A binder for this site on a cupin domain-containing protein from Actinomycetes faced a mixed chemical problem. Aromatic rings and prolines lay among charged side chains on a surface made largely of strands and loops, so nonpolar groups had to be covered without leaving their polar neighbours cut off from both water and partners. We started from a helical minibinder of 67 residues. All structures and all changes in binding described here came from computation, and none was measured.

Target sequence: MSIPPEAAAHDLAPHPEGGWYRRTWTSPVVVDTPRGARPSATAILYLLDGVSARHRVASAEVWLWHSGSPVELTVDDVPVVLDAARPQQVVGAGVWQSARLLGPEPALVSCVVSPGFDFADFEMA

Starting binder: DPLARWKAVKSMSSEELRERLKRAMSKLDRLRENGEADPEERADVKFTIDILSMQIERQELEEARQQ

Structure prediction before any mutation:
């Protein structure tokens, strides 16, 4: 079985992009968007144990690195490395992104999406 | 295919979504009580719960905005 122990410990589910996640916060503030009403923001805990496949979301997203191996996050073909020295990166709405793990230890991050995430807004390459 | 699963959930009525959510939550409780339950099965049920919950939340938001 391939679920990493850290994913089980954090009660995570598999994400369609790869990795493992759990919704941890849904803002009680509601905003209108061209795609319908959404929470003003949502947050997940996300464990990357390999690759986050190329995808995009109609809302902006912030990656917040917490621990584990560094993560190479590619934003519109431009790579940045997330680690303790640089733990945050914004991905603009509609921008293609992917990520890969740069070491053997799974990386724990948070992802905040604003306006809040819905799979209706999610597209895989 | 996780996105195919979400698309199926997207078409369900509010009544069906809530009924399926109750069943999925009950299944999760039983899997948690069984120490030998497959960890991947528990994780898969949690994905099911999340997509059902998300669709219910979206329907509630749209309903509230129509008032």
């Amino acid at each position: 079985m391939s679920i990493p122990p850290e994913a089980a410990a954090h009660d995570l589910a598999p994400h369609p992009e790869g990795g493992w996640y759990r919704r941890t916060w849904t803002s009680p503030v509601v905003v209108d968007t061209p795609r319908g009403a959404r929470p003003s923001a949502t947050a997940i805990l996300y464990l990357l144990d390999g690759v986050s496949a190329r995808h995009r979301v109609a809302s902006a997203e912030v990656w917040l690195w917490h621990s584990g191996s560094p993560v190479e996050l590619t934003v519109d073909d431009v790579p940045v490395v997330l680690d303790a020295a640089r733990p945050q990166q914004v991905v603009g709405a509609g921008v293609w992104q992917s990520a890969r793990l740069l070491g053997p230890e799974p990386a724990l991050v948070s992802c905040v999406v604003s306006p809040g995430f819905d799979f209706a807004d999610f597209e895989m390459a | 295919d996780p996105l195919a699963r979400w698309k199926a959930v997207k078409s369900m009525s509010s009544e069906e979504l809530r009924e399926r959510l109750k069943r999925a939550m009950s299944k999760l409780d039983r899997l948690r009580e069984n120490g030998e339950a497959d960890p991947e099965e528990r994780a898969d049920v949690k994905f099911t719960i999340d997509i059902l919950s998300m669709q219910i939340e979206r329907q509630e938001l749209e309903e509230a905005r129509q008032q």

In the starting model, the binder's third helix supplied most of the interface, reaching from E40 by the target's N-terminus to R65 by target D32. Further contacts came from P2 and L3 in the binder's opening loop, W6 in its first helix and R32 in its second. A script chose the mutations, and each variant was made from and compared with the best design at that point, called the reference.

## Variant 1: M54N

Our model estimated that M54N diminished binding. In the starting design, M54 on the binder's third helix lay against target F117, D118 and F119. Asparagine only grazed D118 and F119, and binder L61 also lost its contact with target R38. A short, polar amide was probably a poor substitute for a long, flexible thioether beside aromatic rings. The starting design remained the reference.

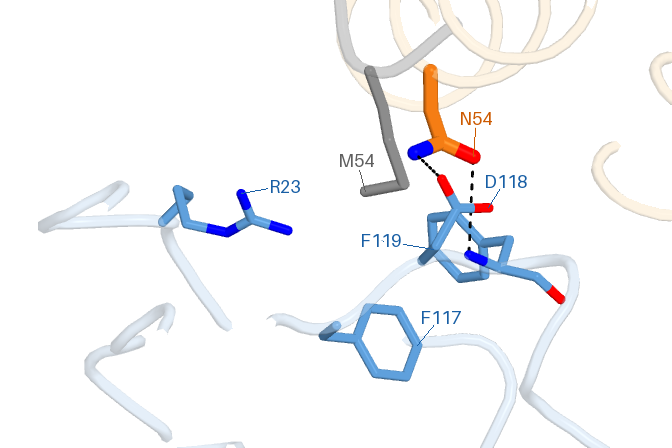
M54N beside target R23, F117, D118 and F119, with the old side chain in gray, the new one in orange and target residues in blue. Dashes in these pictures mark polar contacts in a single prediction; some don't hold up in repeat predictions, and the text doesn't count them.

## Variant 2: F47Y

Carrying F47Y, the binder was predicted to bind better than the reference. At this third-helix position, tyrosine rested on target P14, P16, Y21 and F119, just as phenylalanine had, while binder E40 lost contact with target M1. Tyrosine preserves the flat ring that suits prolines and other aromatics, and adds a hydroxyl. No hydrogen bond to the target appeared for that hydroxyl, however, so the contacts did not explain the gain. F47Y was carried forward in the new reference.

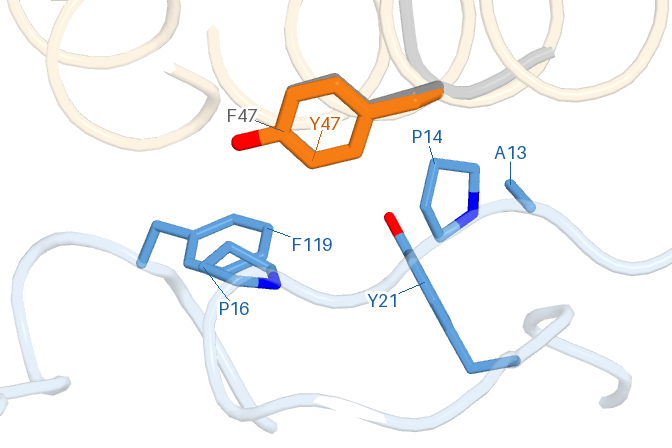
F47Y with target A13, P14, P16, Y21 and F119.

## Variant 3: M54S

Here M54S was examined, and predicted binding was greatly diminished by it. The methionine's packing against target F117, D118 and F119 gave way to marginal contact with R23 and D118. Serine is small and polar, and it probably left this part of the aromatic surface uncovered. The mutation was dropped.

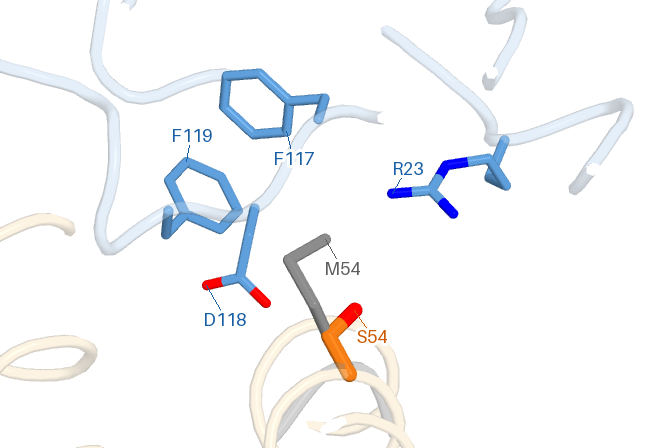
M54S with target R23, F117, D118 and F119.

## Variant 4: E62Q

By our model's estimate, E62Q left binding about the same. Binder E62, near the end of the third helix, had made a hydrogen bond to the backbone of target A37, whereas glutamine formed no persistent contact with the target. That bond apparently contributed little, perhaps because water can readily replace such an interaction at the edge of an interface. The reference kept E62.

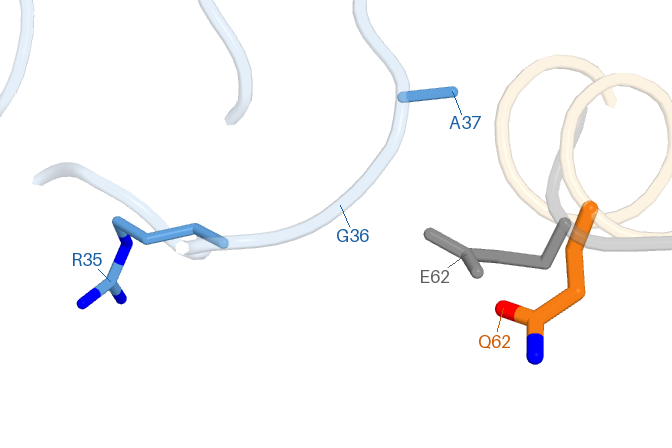
E62Q near target G36 and A37, with R35 also drawn.

## Variant 5: M54V

With M54V, the binder was expected to bind worse than the reference. Valine merely brushed target R23 and D118, in place of methionine's packing against F117, D118 and F119. Being nonpolar was evidently not enough: valine is short and branches next to the backbone, so it probably lacked the reach to meet the rings. M54 stayed.

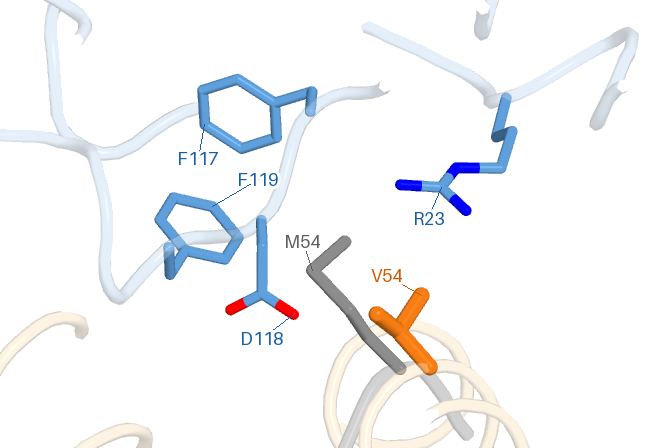
M54V alongside target R23, F117, D118 and F119.

## Variant 6: D50L

This variant tested D50L, which sharply reduced predicted binding. Binder D50, on the third helix, had both lain against target Y21 and formed a hydrogen bond with it. The leucine variant could not be placed reliably on the target, so its contacts were unknown. A leucine side chain cannot accept a hydrogen bond from a tyrosine hydroxyl, which offered one plausible reason for the loss. D50 was retained.

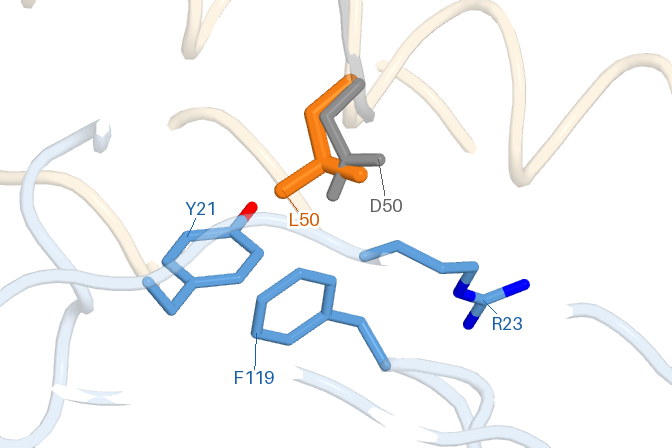
D50L with target Y21, R23 and F119, the variant superimposed on the earlier design's pose.

## Variant 7: W6Y

Our model estimated that W6Y did not appreciably change binding. In the binder's first helix, W6 had covered target F119 and A120. Tyrosine kept those contacts and added hydrogen bonds to target D118 and the backbone of A120. The new bonds may have only repaid the cost of displacing water, or made up for the smaller ring. With no clear advantage to tyrosine, W6 remained.

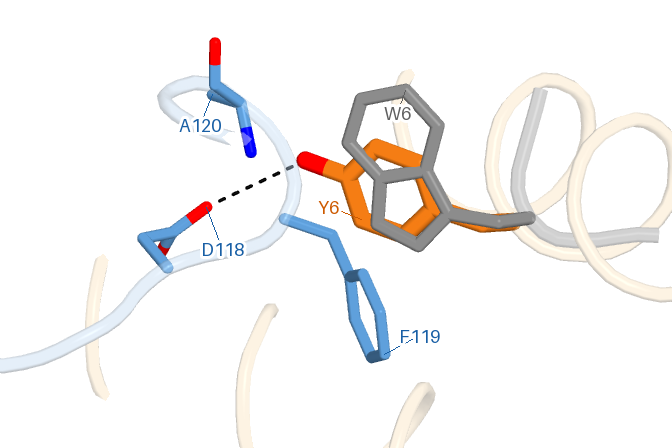
W6Y next to target D118, F119 and A120.

## Variant 8: D44S

Carrying D44S, the binder was predicted to bind much like the reference. D44, early in the third helix, had only a glancing contact with target P14, and the same was true of serine. Removing the negative charge seemed to matter little at a position so loosely engaged. The mutation was not kept.

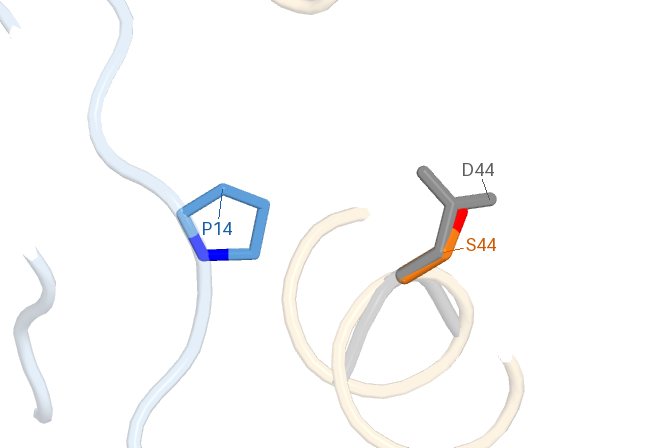
D44S and target P14.

## Variant 9: D44L

Here D44L was examined, and modelled binding was essentially unaffected. Leucine, like aspartate, scarcely reached target P14. Elsewhere, binder P2 gained contact with target P14 and binder P39 with target I3, without a net benefit. The added nonpolar surface at position 44 probably had too little to bury itself against. The reference kept D44.

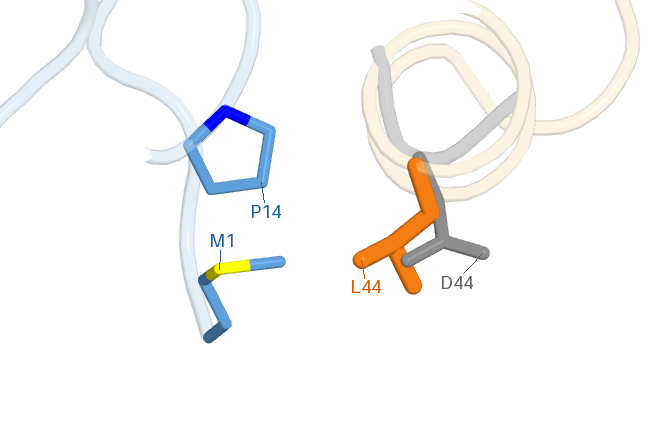
D44L with target M1 and P14.

## Variant 10: M54I

Our model indicated that M54I weakened binding. Isoleucine leaned on target R23 and gave up methionine's contacts with F117, D118 and F119, while binder E40 regained contact with target M1. Isoleucine and methionine are similar in size and both nonpolar, so the loss pointed to shape: in this reference, the branched side chain apparently could not extend to the aromatic patch. M54 was kept.

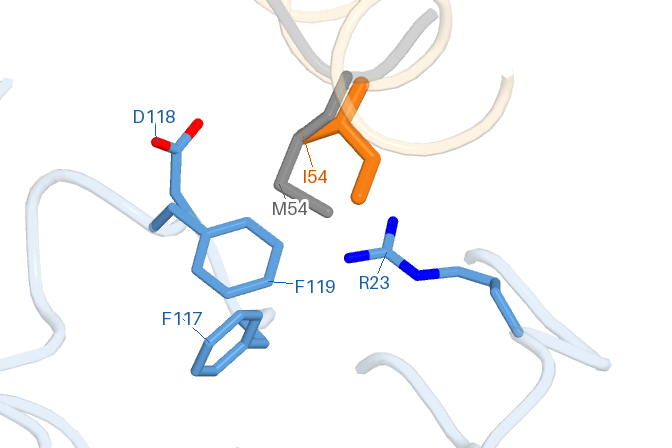
M54I among target R23, F117, D118 and F119.

## Variant 11: I51V

With I51V, the binder was computed to bind better than the reference. Valine, one methylene smaller, maintained this third-helix position's contact with target F119. Around it, binder M54 added a contact with target R23, and target M124 exchanged binder L3 for P2. The smaller side chain may have let the helix settle more comfortably while still presenting a nonpolar surface to F119. I51V joined F47Y in the new reference.

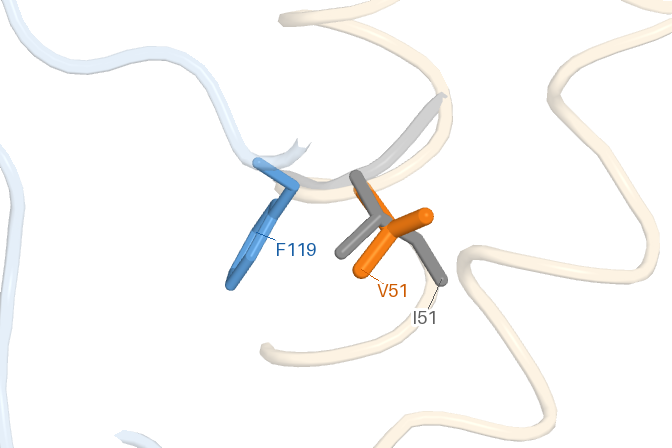
I51V beside target F119.

## Variant 12: D50E

This variant introduced D50E, and predicted binding fell steeply. Glutamate still lay against target Y21 but lost aspartate's hydrogen bond to it, instead touching R22 and bonding to the backbone of R23. Binder K46 gained contact with target A13, and binder E57 a hydrogen bond to target T26, but binder Y47 and V51 both came away from target F119.

The charge was unchanged, so the extra length was the likely cause, shifting the helix toward new contacts that were worth less than those lost. Together with D50L, this suggested that the position needed both a hydrogen-bond acceptor and aspartate's short reach. D50 stayed.

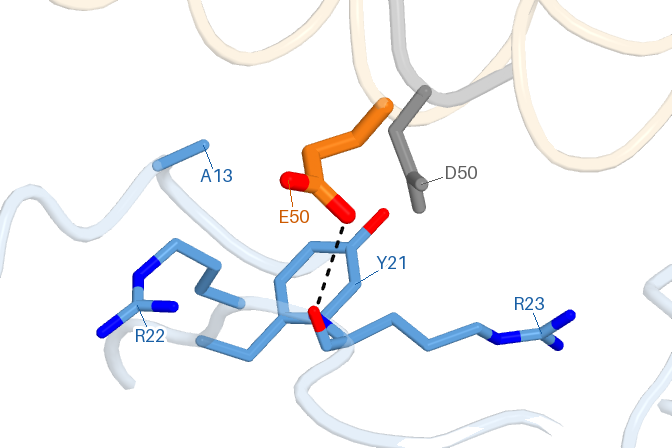
D50E with target A13, Y21, R22 and R23.

## Variant 13: L3K

Our model estimated that L3K greatly diminished binding. L3, in the binder's opening loop, had nestled against target P16 and F122. No dependable bound arrangement emerged for the lysine variant, leaving no new contacts to compare. Putting a charged amine against proline and phenylalanine would be costly, and that probably contributed. The reference kept L3.

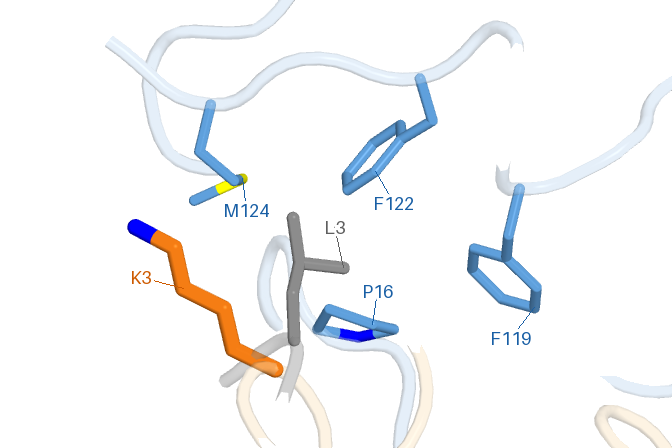
L3K with target P16, F119, F122 and M124.

## Variant 14: V51T

Carrying V51T, the binder was predicted to bind far worse than the reference. V51 had sat against target F119, but with threonine the binder's placement became uncertain. Threonine has nearly the shape of valine, with a hydroxyl in place of a methyl. Since both isoleucine and valine had been accommodated, polarity beside the phenyl ring was a likelier cause than size. V51 was retained.

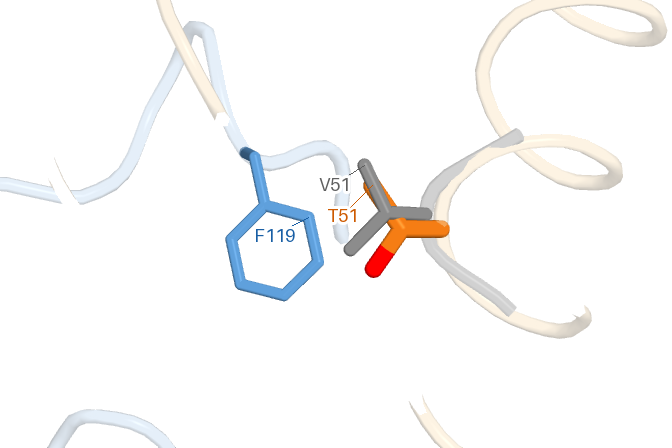
V51T and target F119, with the variant overlaid on the earlier design's pose.

## Variant 15: M54I with V51

Here M54I was examined again, now in the reference containing V51, and predicted binding was about unchanged. Methionine had contacted target R23, F117, D118 and F119, and isoleucine kept all but F117. In the earlier I51 background, the same mutation had lost D118 and F119 as well and had lowered predicted binding. The backgrounds differed only at position 51, about one helical turn away, so the smaller valine probably allowed isoleucine to approach F119. The reference kept M54.

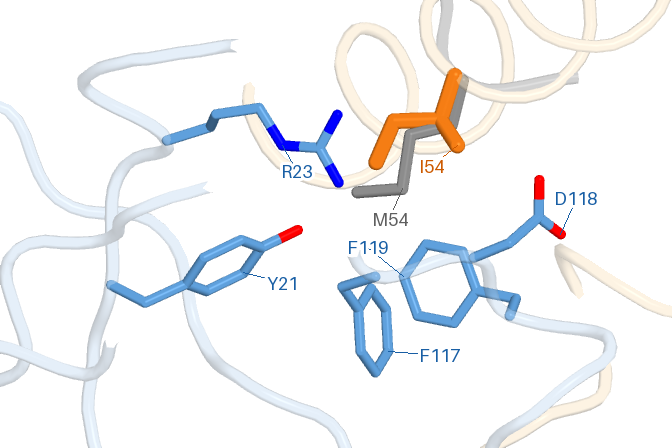
M54I with target Y21, R23, F117, D118 and F119.

## Variant 16: Y47D

By our model's estimate, Y47D severely weakened binding. Binder Y47 had spanned target P14, P16, Y21 and F119. Aspartate held no lasting contact with the target, and the binder adopted a different pose. Exchanging a broad ring for a small, charged group probably removed an anchor that had positioned the third helix. The mutation was discarded.

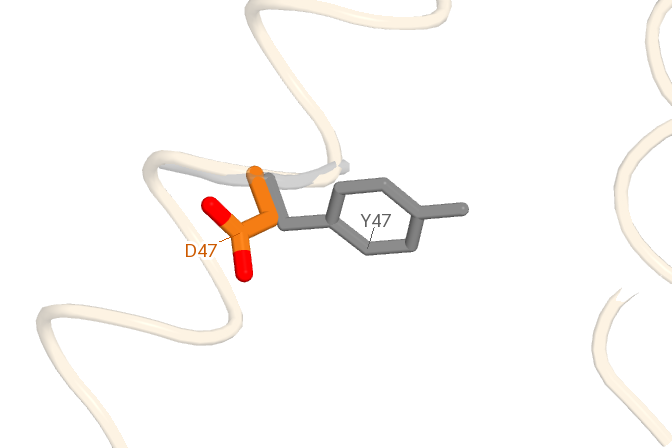
Y47D with the old binder superimposed on the new pose, where no target residue was near enough to draw.

## The resulting design

The best design overall was variant 11, which carried F47Y and I51V. It was predicted to bind far better than the starting design, and its interface was modelled with confidence.

Final binder: DPLARWKAVKSMSSEELRERLKRAMSKLDRLRENGEADPEERADVKYTIDVLSMQIERQELEEARQQ

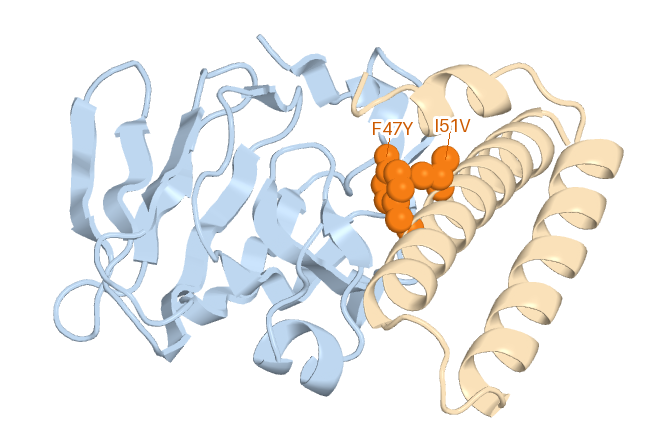
The whole final complex, with the target in pale blue, the binder in pale orange and the mutated side chains, Y47 and V51, as orange spheres.

## What the predictions favored

The predictions favored a closely fitted, largely nonpolar surface around target F119, built from binder positions 47, 51 and 54. Position 47 did best with an aromatic ring across target P14, P16, Y21 and F119, with tyrosine ahead of phenylalanine. Position 51 called for a compact nonpolar side chain, with valine ahead of isoleucine. Position 54 needed enough nonpolar reach to pack against F119, which methionine had in both backgrounds and isoleucine only alongside V51.

Beside this core, the models preferred aspartate at binder position 50, hydrogen-bonded to target Y21, and leucine at position 3, against target P16 and F122. Either tryptophan or tyrosine served at position 6, and positions 44 and 62 were indifferent to the mutations tried. Salt bridges joined binder R32 and K46 to target D11, binder E57 to target R23, binder R58 to target D118 and binder R65 to target D32, although no variant tested their worth.

The changes to avoid, according to these predictions, were a charge in place of the packing side chain at position 3 or 47, a polar group at 51, a short side chain at 54, and a longer or nonpolar replacement for D50. Even conservative mutations in this core deserved checking against their neighbours, since a single methylene could alter predicted binding and change what a nearby position tolerated.